# Antibody substitutions against a PTS family porter

The binder covers a patch of the target where loops meet the neighboring strands and helices, a surface that mixes nonpolar side chains with acidic and basic ones. The target is a PTS family porter from the Terrabacteria group, possibly a single domain of it, and the binder is an antibody Fv.

Target sequence: MKRVEHILAALGGVDNVVSIEPCVTRLRCQVRNCEQVDEQALRRAGVHGVTVQGQSVQVIVGPDADLLASDLEDLWGEDHET

Starting binder: VH: QVQLQESGPGLVKPSETLSLTCTVSGFSVSSILLHWVRQAPGKGLEWLGVINNSGRTYYNTPFTSRLTISVDTSKNQFSLKLSSVTAADTAVYYCARLSDDDDDHWGQGTLVTVSS VL: EIVLTQSPDFQSVTPKEKVTITCRASQSVFDALHWYQQKPDQSPKLLIKHASTLVSGIPSRFSGSGSGTDFTLTINSLEAEDAATYYCQQQADFPMTFGQGTKLEIK

Predicted structure:
Amino acid sequence: MKRVEHILAALGGVDNVVSIEPCVTRLRCQVRNCEQVDEQALRRAGVHGVTVQGQSVQVIVGPDADLLASDLEDLWGEDHET
Amino acid sequence: QVQLQESGPGLVKPSETLSLTCTVSGFSVSSILLHWVRQAPGKGLEWLGVINNSGRTYYNTPFTSRLTISVDTSKNQFSLKLSSVTAADTAVYYCARLSDDDDDHWGQGTLVTVSS
Amino acid sequence: EIVLTQSPDFQSVTPKEKVTITCRASQSVFDALHWYQQKPDQSPKLLIKHASTLVSGIPSRFSGSGSGTDFTLTINSLEAEDAATYYCQQQADFPMTFGQGTKLEIK
Repeated sequence: MKRVEHILAALGGVDNVVSIEPCVTRLRCQVRNCEQVDEQALRRAGVHGVTVQGQSVQVIVGPDADLLASDLEDLWGEDHET
Repeated sequence: QVQLQESGPGLVKPSETLSLTCTVSGFSVSSILLHWVRQAPGKGLEWLGVINNSGRTYYNTPFTSRLTISVDTSKNQFSLKLSSVTAADTAVYYCARLSDDDDDHWGQGTLVTVSS
Repeated sequence: EIVLTQSPDFQSVTPKEKVTITCRASQSVFDALHWYQQKPDQSPKLLIKHASTLVSGIPSRFSGSGSGTDFTLTINSLEAEDAATYYCQQQADFPMTFGQGTKLEIK
């Protein structure tokens, strides 16, 4: 399973994710249910840090944020758009 | 297997533009991030900047007005241009693929001397 | 800009002894702190990523620890081939930055 698949699963899967936006070294995510966010799974996927504040989740991913966001959007968008 | 190789003139005159190329093999330049790092003789490593897969660049603060990092997908190459050079820009210049799930990949480095 | 301050700048060390190098960040870099080894006339070589993850092929005598602002590279039983300059690097925020380096010599 690729890193992006682990990250998406740790955010609660495609049904739990509302949006993913890259910002410099962070992914800014909105989720439907913050209880489905698994912070330990995000850390095991190589994420440097996680902040969960309500339904807003910031994931520190380093310089690859745009690359990861693009890959996550491809994975998330395939299921979500259909 | 991924390989990175820097190339360019070893000698540049003051006030001119330093121009280097990083040739990538084993990956498409459109699928990686490329960092430029330099090291003045006897000094530490200095991060210059990065270009990502969408062509967005981030530069170290002292270089924002002089540095351009670009990509040429047809040649599978990245480029670095540093304008208005002085003797302080004499260094070994590295291109590197950093911060992924795999090992780092560094070029061998190329010495650029700024001298009259 | 996040400043990384290494300690010591230089250390002369007897083989088989334990070596500890520290890196202090001016603000939290979480675990986005990496350690490099550089020998004369060579490119930097990644030893430790994400503060504590040993890179494949690196000897187990190397270890890293820490998070946030305080990090440590440890060489548990120094070998002669470990004579090099060591750098920490953060990738938590742009601009990416390196520490000033720690030179280790054998003796």

Every structure and every effect on binding described here is computed rather than measured. Residues are numbered sequentially along each chain, not by an antibody scheme. Each candidate is built on and compared with the reference, the best design up to that point.

## Heavy-chain p.Arg56Lys

Q: Does it matter which basic residue occupies this CDR-H2 position?

A: With p.Arg56Lys, predicted affinity is about the same, and the reference stays. Arginine forms a salt bridge with target Asp66, which lysine only grazes, and heavy-chain Asp100 now lies near the like charge of target Asp64. The salt bridge therefore seems to contribute little.

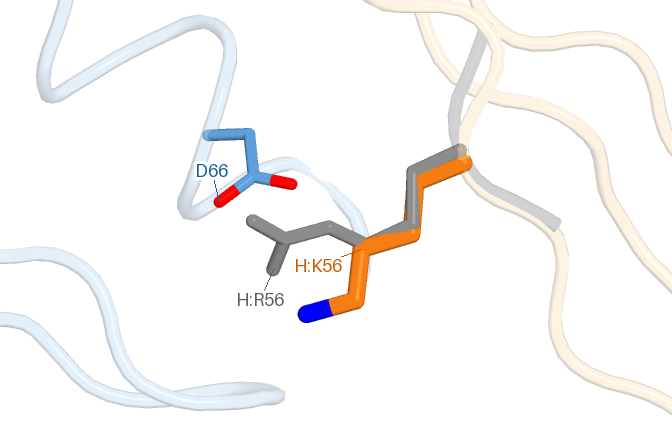
Heavy-chain p.Arg56Lys beside target Asp66, with the old side chain gray, the new one orange and the target blue. Here and below, any dashes link polar atoms that lie close in one sampled model; the text goes by what most predictions agree on, which may be fewer bonds.

## Heavy-chain p.Asn53Tyr

Q: What happens when a small CDR-H2 amide becomes an aromatic ring?

A: The p.Asn53Tyr substitution is predicted to weaken binding and is dropped. Asparagine rests against target Leu67, while the tyrosine candidate cannot be placed reliably. The ring may be too bulky, though no contacts confirm this.

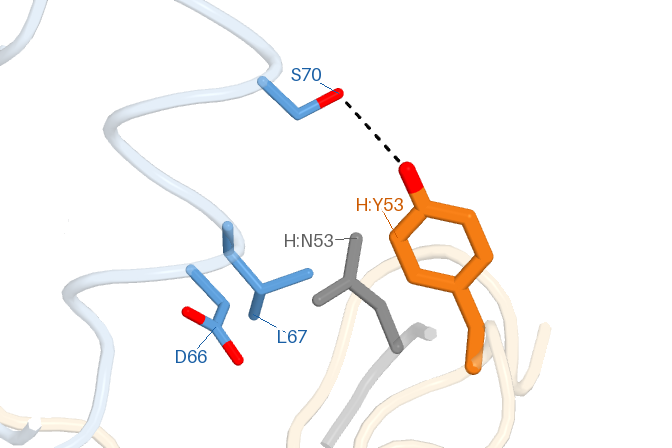
Heavy-chain p.Asn53Tyr with target Asp66, Leu67 and Ser70.

## Light-chain p.Gln91Val

Q: How does valine compare with glutamine in CDR-L3?

A: The p.Gln91Val candidate comes out about level in the prediction, so glutamine stays. Both residues lie against target Pro63. Heavy-chain Ser99 gains a hydrogen bond to target Asp64, while heavy-chain Leu33 and His35 lose contact with the proline. These changes may offset each other.

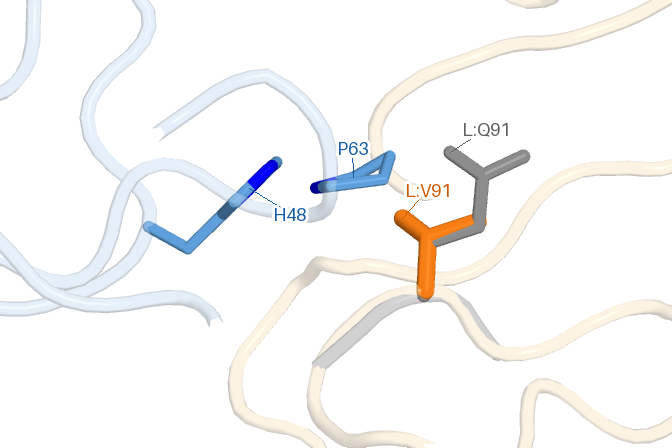
Light-chain p.Gln91Val with target His48 and Pro63.

## Heavy-chain p.Tyr58Ser + light-chain p.Phe30Leu

Q: What follows from replacing rings in both CDR-H2 and CDR-L1?

A: Predicted affinity falls sharply with p.Tyr58Ser + p.Phe30Leu, and neither is kept. In the reference, heavy-chain Tyr58 skims target Val24 and Asp66, and light-chain Phe30 presses against target His48 and Ile60. The candidate has no dependable pose. Lost aromatic packing is a plausible cause, but the two effects cannot be separated here.

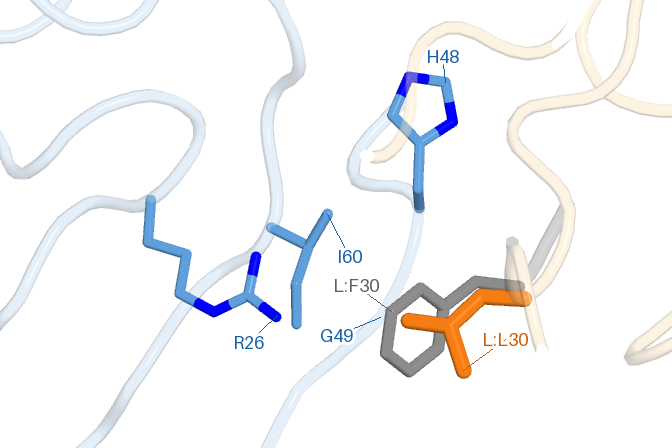
Light-chain p.Phe30Leu, laid onto the reference pose, with target Arg26, His48, Gly49 and Ile60.

## Light-chain p.Met96Ala

Q: What does trimming this CDR-L3 side chain to a methyl group do?

A: The p.Met96Ala substitution is computed to be unfavorable, so methionine remains. Methionine reaches target Pro63, whereas the alanine candidate's placement is uncertain. Alanine is probably too short to cover the nonpolar proline ring.

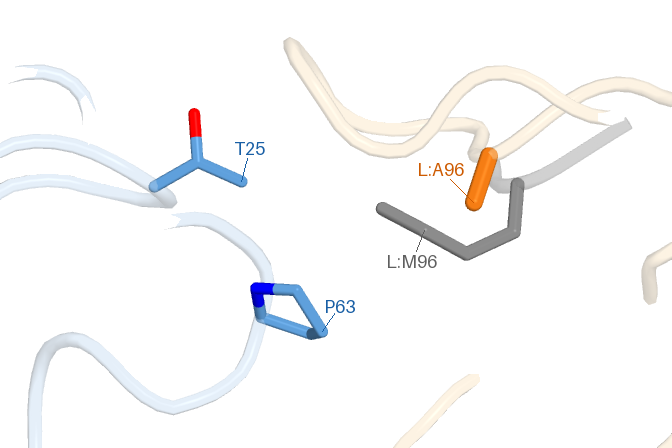
Light-chain p.Met96Ala with target Thr25 and Pro63.

## Light-chain p.Ala32Leu

Q: How does a larger nonpolar residue fare at this CDR-L1 position?

A: The p.Ala32Leu substitution is predicted to strengthen binding, and this candidate becomes the reference. Alanine touches target His48; leucine keeps that contact and extends to target Gly62. Glycine has no side chain, so leucine plausibly fills open space over its backbone. That appears to outweigh the packing lost between heavy-chain His35 and target Pro63, light-chain Phe30 and target His48, and light-chain Phe94 and target Thr25.

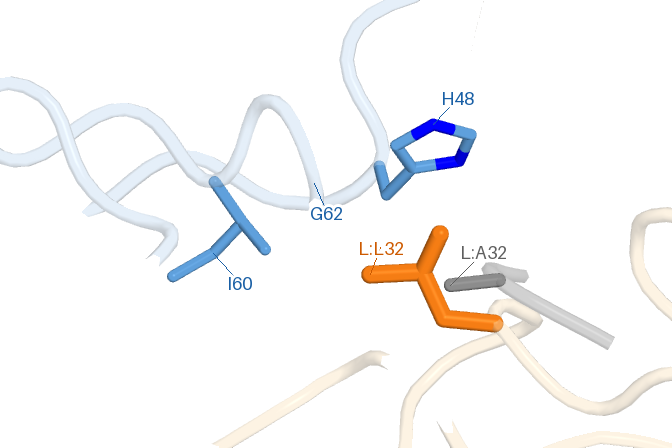
Light-chain p.Ala32Leu with target His48, Ile60 and Gly62.

## Heavy-chain p.Leu33Ala + light-chain p.Phe30Tyr

Q: What if a CDR-H1 residue shrinks while a CDR-L1 ring gains a hydroxyl?

A: Predicted affinity rises with p.Leu33Ala + p.Phe30Tyr, and both enter the reference. Heavy-chain Leu33 lies against target Leu67, whereas alanine only brushes target Pro63 and Asp64. Light-chain Tyr30 keeps phenylalanine's contact with target Ile60 and adds target His48.

Hydrogen bonds also appear in CDR-H2: heavy-chain Asn53 to the backbone of target Leu67, heavy-chain Ser54 to target Asp66, and heavy-chain Tyr58 to the backbone of target Val24. Alanine may let that loop settle closer, but neither substitution can take the credit alone.

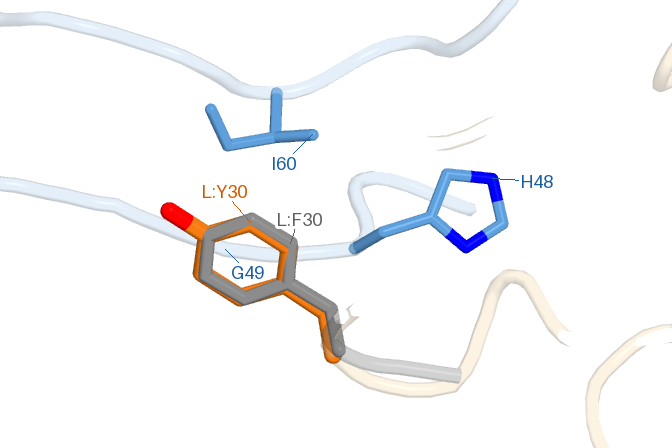
Light-chain p.Phe30Tyr with target His48, Gly49 and Ile60.

## Heavy-chain p.Ser99Lys

Q: What is the effect of a positive charge at this CDR-H3 position?

A: The p.Ser99Lys candidate comes out behind in the prediction and is set aside. Serine hydrogen-bonds to target Asp64, while lysine makes only glancing contact with target Asp64 and Leu67. Heavy-chain Asp101 also loses its salt bridge to target Arg3 and ends up near target Asp64, a like charge. Lysine seems too long to make use of the nearby acid.

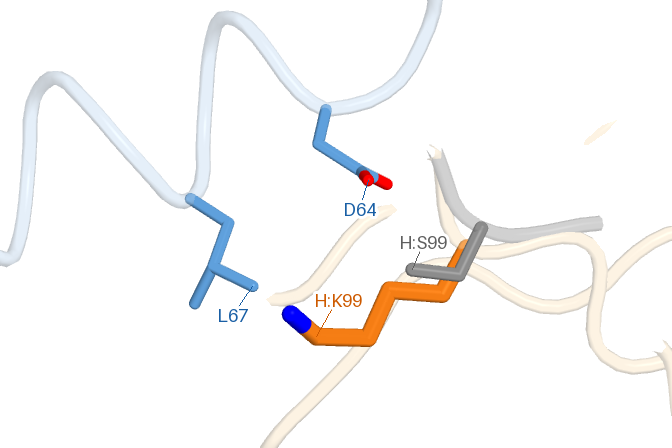
Heavy-chain p.Ser99Lys with target Asp64 and Leu67.

## Heavy-chain p.Ser99Asp

Q: And a negative charge in the same place?

A: The p.Ser99Asp substitution is predicted to weaken binding greatly, so serine stays. The hydrogen bond to target Asp64 gives way to neighboring carboxylates, which probably repel. Farther off, heavy-chain Tyr58 loses its bond to the backbone of target Val24, and light-chain Phe94 loses contact with target Thr25 and Pro63.

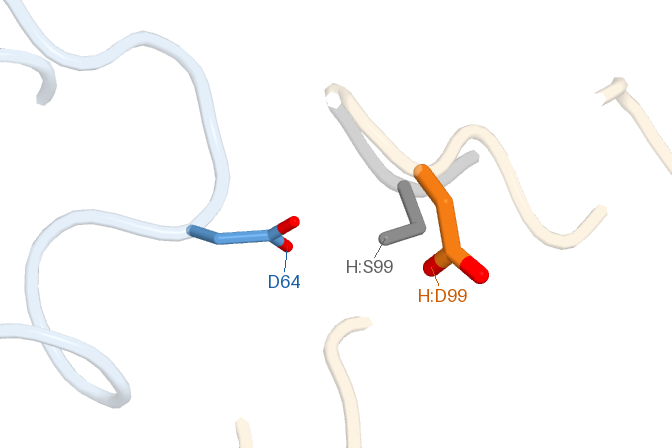
Heavy-chain p.Ser99Asp with target Asp64.

## Light-chain p.Gln91Glu

Q: What happens when this CDR-L3 amide becomes an acid of similar shape?

A: The p.Gln91Glu substitution is computed to be strongly unfavorable and is discarded. Glutamine sits against target Pro63, but no trustworthy arrangement emerges for glutamate. Since valine is tolerated in an earlier reference, charge is the likelier problem, perhaps through burial close to target Asp64.

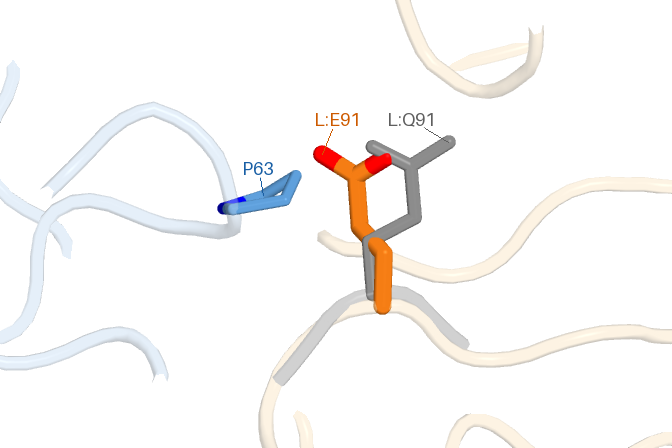
Light-chain p.Gln91Glu with target Pro63.

## Light-chain p.Tyr30Leu

Q: How does leucine compare with tyrosine in CDR-L1 when nothing else changes?

A: Predicted affinity falls steeply with p.Tyr30Leu, and tyrosine is retained. The ring spans target His48 and Ile60, whereas leucine reaches only the isoleucine. Light-chain Phe94 also loses contact with target Thr25. A broad, flat side chain seems to cover this patch better than a branched one.

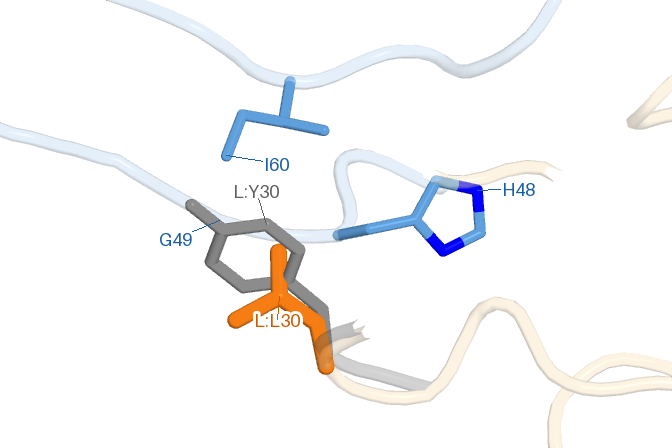
Light-chain p.Tyr30Leu with target His48, Gly49 and Ile60.

## Heavy-chain p.Asp100Ser

Q: What comes of exchanging this CDR-H3 carboxylate for a hydroxyl?

A: The p.Asp100Ser candidate comes out far behind in the prediction and is not kept. Aspartate forms a salt bridge with target Arg3, touches and hydrogen-bonds to target His48, and bonds through its backbone to target Asp64. Serine merely grazes target Val61 and Asp64, and heavy-chain Asp101 now sits near the latter's like charge. The carboxylate appears to anchor a polar network.

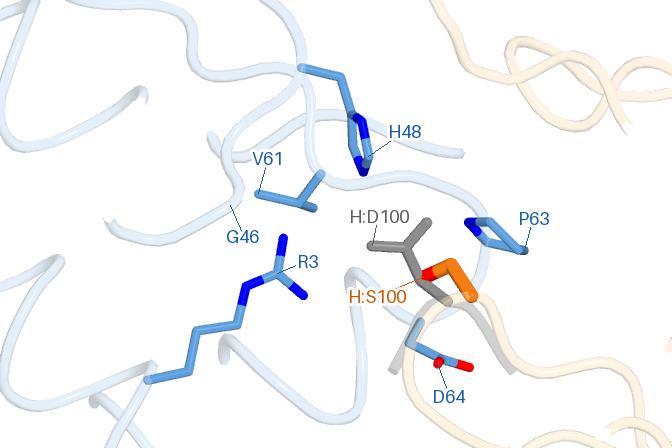
Heavy-chain p.Asp100Ser with target Arg3, Gly46, His48, Val61, Pro63 and Asp64.

## Light-chain p.Ala92Ser

Q: What does an added hydroxyl do at this CDR-L3 position?

A: The p.Ala92Ser substitution is computed to be roughly neutral, and the reference stands. Alanine makes a backbone hydrogen bond to target Thr25; serine keeps it and adds another to target Arg26. These bonds use the main chain, which may explain why the exchange matters little.

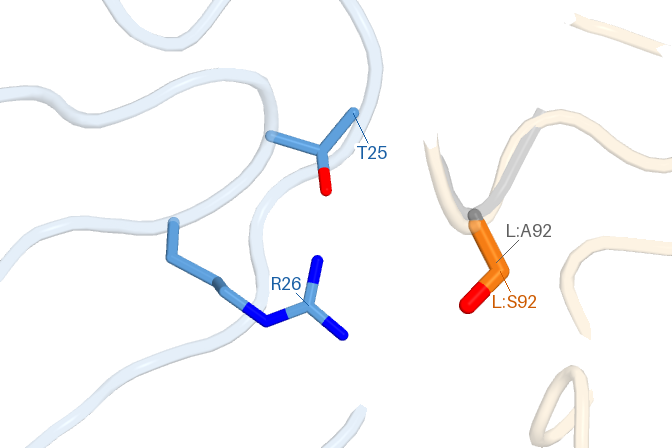
Light-chain p.Ala92Ser with target Thr25 and Arg26.

## Light-chain p.Tyr30Thr + p.Asp31Asn

Q: How does CDR-L1 fare with small, neutral polar residues at both positions?

A: Together, p.Tyr30Thr + p.Asp31Asn are predicted to weaken binding, and neither is carried forward. Threonine still meets target His48 but loses target Ile60, while asparagine preserves aspartate's hydrogen bond to the histidine. The contacts point toward the missing ring, although the lost charge could also matter.

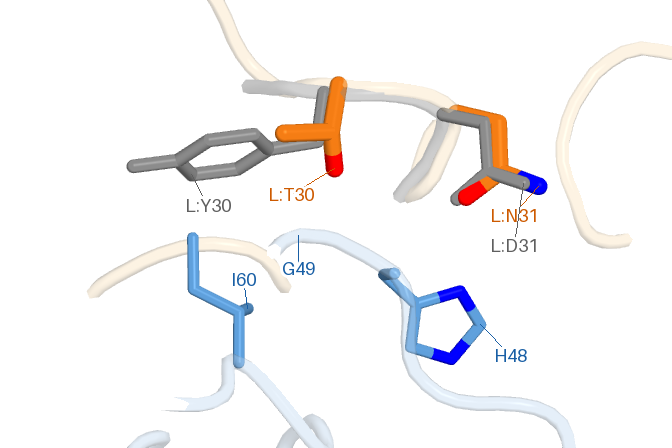
Light-chain p.Tyr30Thr + p.Asp31Asn with target His48, Gly49 and Ile60.

## Light-chain p.Phe94Ile

Q: What if a branched side chain replaces the ring in CDR-L3?

A: The p.Phe94Ile candidate comes out ahead in the prediction and becomes the reference. Phenylalanine lies across target Val24, Thr25 and Pro63, whereas isoleucine settles against target Cys23 and Val24. Heavy-chain Val50 now meets target Val24, heavy-chain Tyr58 meets target Cys23, and heavy-chain Asn53 hydrogen-bonds to target Ser70.

Hydrogen bonds are lost from heavy-chain Ser54 to target Asp66 and from heavy-chain Tyr58 to the backbone of target Val24. The smaller residue may more than compensate by letting both chains close around this nonpolar spot.

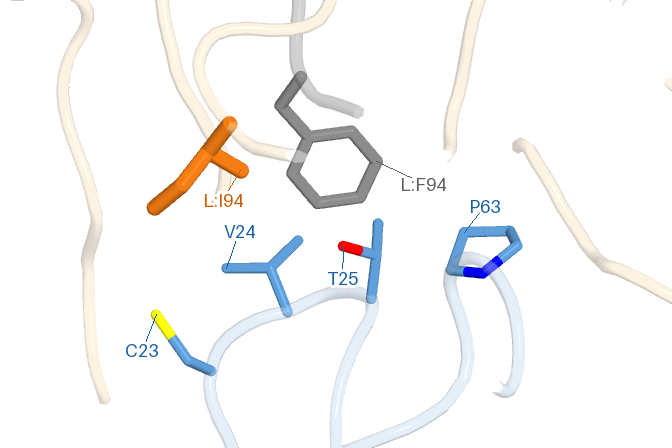
Light-chain p.Phe94Ile with target Cys23, Val24, Thr25 and Pro63.

## Heavy-chain p.Asn53Arg + p.Asp100Tyr

Q: What is the result of larger side chains in both CDR-H2 and CDR-H3?

A: The combination p.Asn53Arg + p.Asp100Tyr is computed to be highly unfavorable and is dropped. In the reference, heavy-chain Asn53 engages target Asp66, Leu67 and Ser70, and heavy-chain Asp100 engages target Arg3, His48, Pro63 and Asp64. The candidate cannot be positioned with confidence. Either replacement could disrupt a close polar fit, and their shares are unknown.

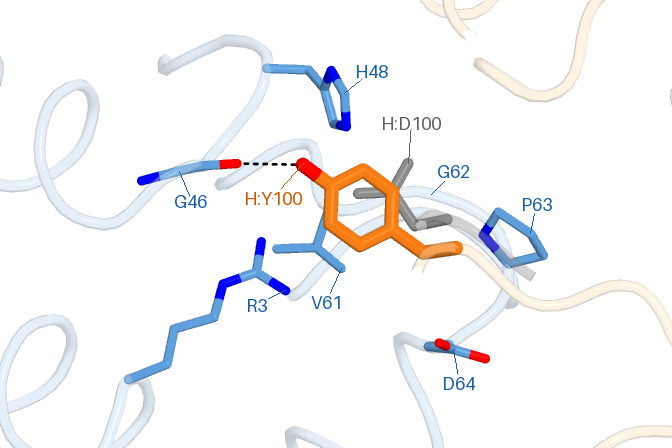
Heavy-chain p.Asp100Tyr with target Arg3, His48, Pro63, Asp64 and nearby residues.

## Heavy-chain p.Ser99Val

Q: How does a compact nonpolar residue compare with this CDR-H3 serine?

A: With p.Ser99Val, predicted affinity falls a long way, so serine remains. Its hydrogen bond to target Asp64 cannot come from a valine side chain, and the candidate's pose is unresolved. Taken with lysine and aspartate, this suggests a need for a small, neutral hydrogen-bond donor.

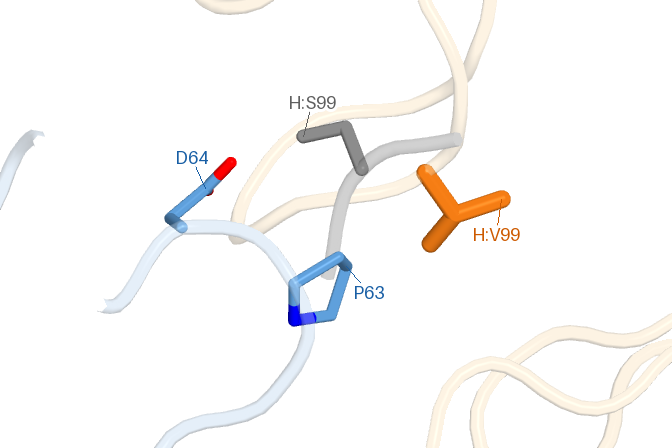
Heavy-chain p.Ser99Val with target Pro63 and Asp64.

## Heavy-chain p.Asp100Ser, alongside light-chain Ile94

Q: How does this CDR-H3 substitution behave in the current reference?

A: Here p.Asp100Ser is predicted to weaken binding, though less severely than before, and aspartate stays. Serine retains the backbone hydrogen bond to target Asp64 but gives up the salt bridge to target Arg3 and the contacts with target His48 and Pro63. The surviving bond may soften the loss.

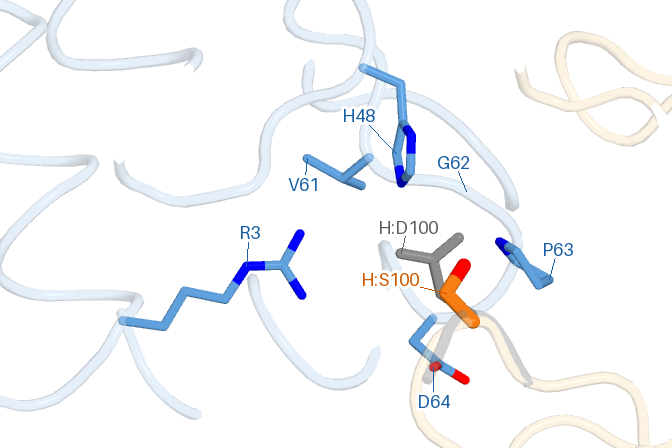
Heavy-chain p.Asp100Ser with target Arg3, His48, Val61, Gly62, Pro63 and Asp64.

## The resulting design and what the target wants

The best design of the series carries heavy-chain p.Leu33Ala with light-chain p.Phe30Tyr + p.Ala32Leu + p.Phe94Ile. It comes out far ahead of the start in the prediction, and its interface is modelled with confidence.

Final binder: VH: QVQLQESGPGLVKPSETLSLTCTVSGFSVSSIALHWVRQAPGKGLEWLGVINNSGRTYYNTPFTSRLTISVDTSKNQFSLKLSSVTAADTAVYYCARLSDDDDDHWGQGTLVTVSS VL: EIVLTQSPDFQSVTPKEKVTITCRASQSVYDLLHWYQQKPDQSPKLLIKHASTLVSGIPSRFSGSGSGTDFTLTINSLEAEDAATYYCQQQADIPMTFGQGTKLEIK

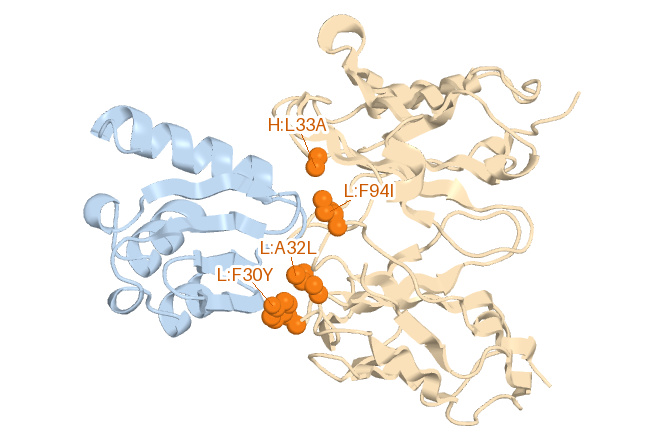
The final complex, with the target pale blue, the binder pale orange and side chains that differ from the start as orange spheres.

On the heavy chain, the predictions favor short polar residues: Asp100 to link target Arg3 and His48, Ser99 to bond with target Asp64, and Asn53 beside target Leu67 and Ser70. Alanine at position 33 is favored as part of a pair and is never tested alone.

On the light chain, they favor well-fitted packing: an aromatic ring at position 30 over target His48 and Ile60, leucine at 32 reaching target Gly62, isoleucine at 94 against target Cys23 and Val24, and methionine at 96 on target Pro63. The final model also pairs heavy-chain Asn52 with target Asp66 and light-chain Asp93 with target Arg26, though no candidate probes those positions.

The predictions argue against acids at heavy-chain 99 or light-chain 91, bulkier residues at heavy-chain 53 or 99, and removal of the heavy-chain Asp100 carboxylate, the light-chain Tyr30 ring or the long side chain of light-chain Met96.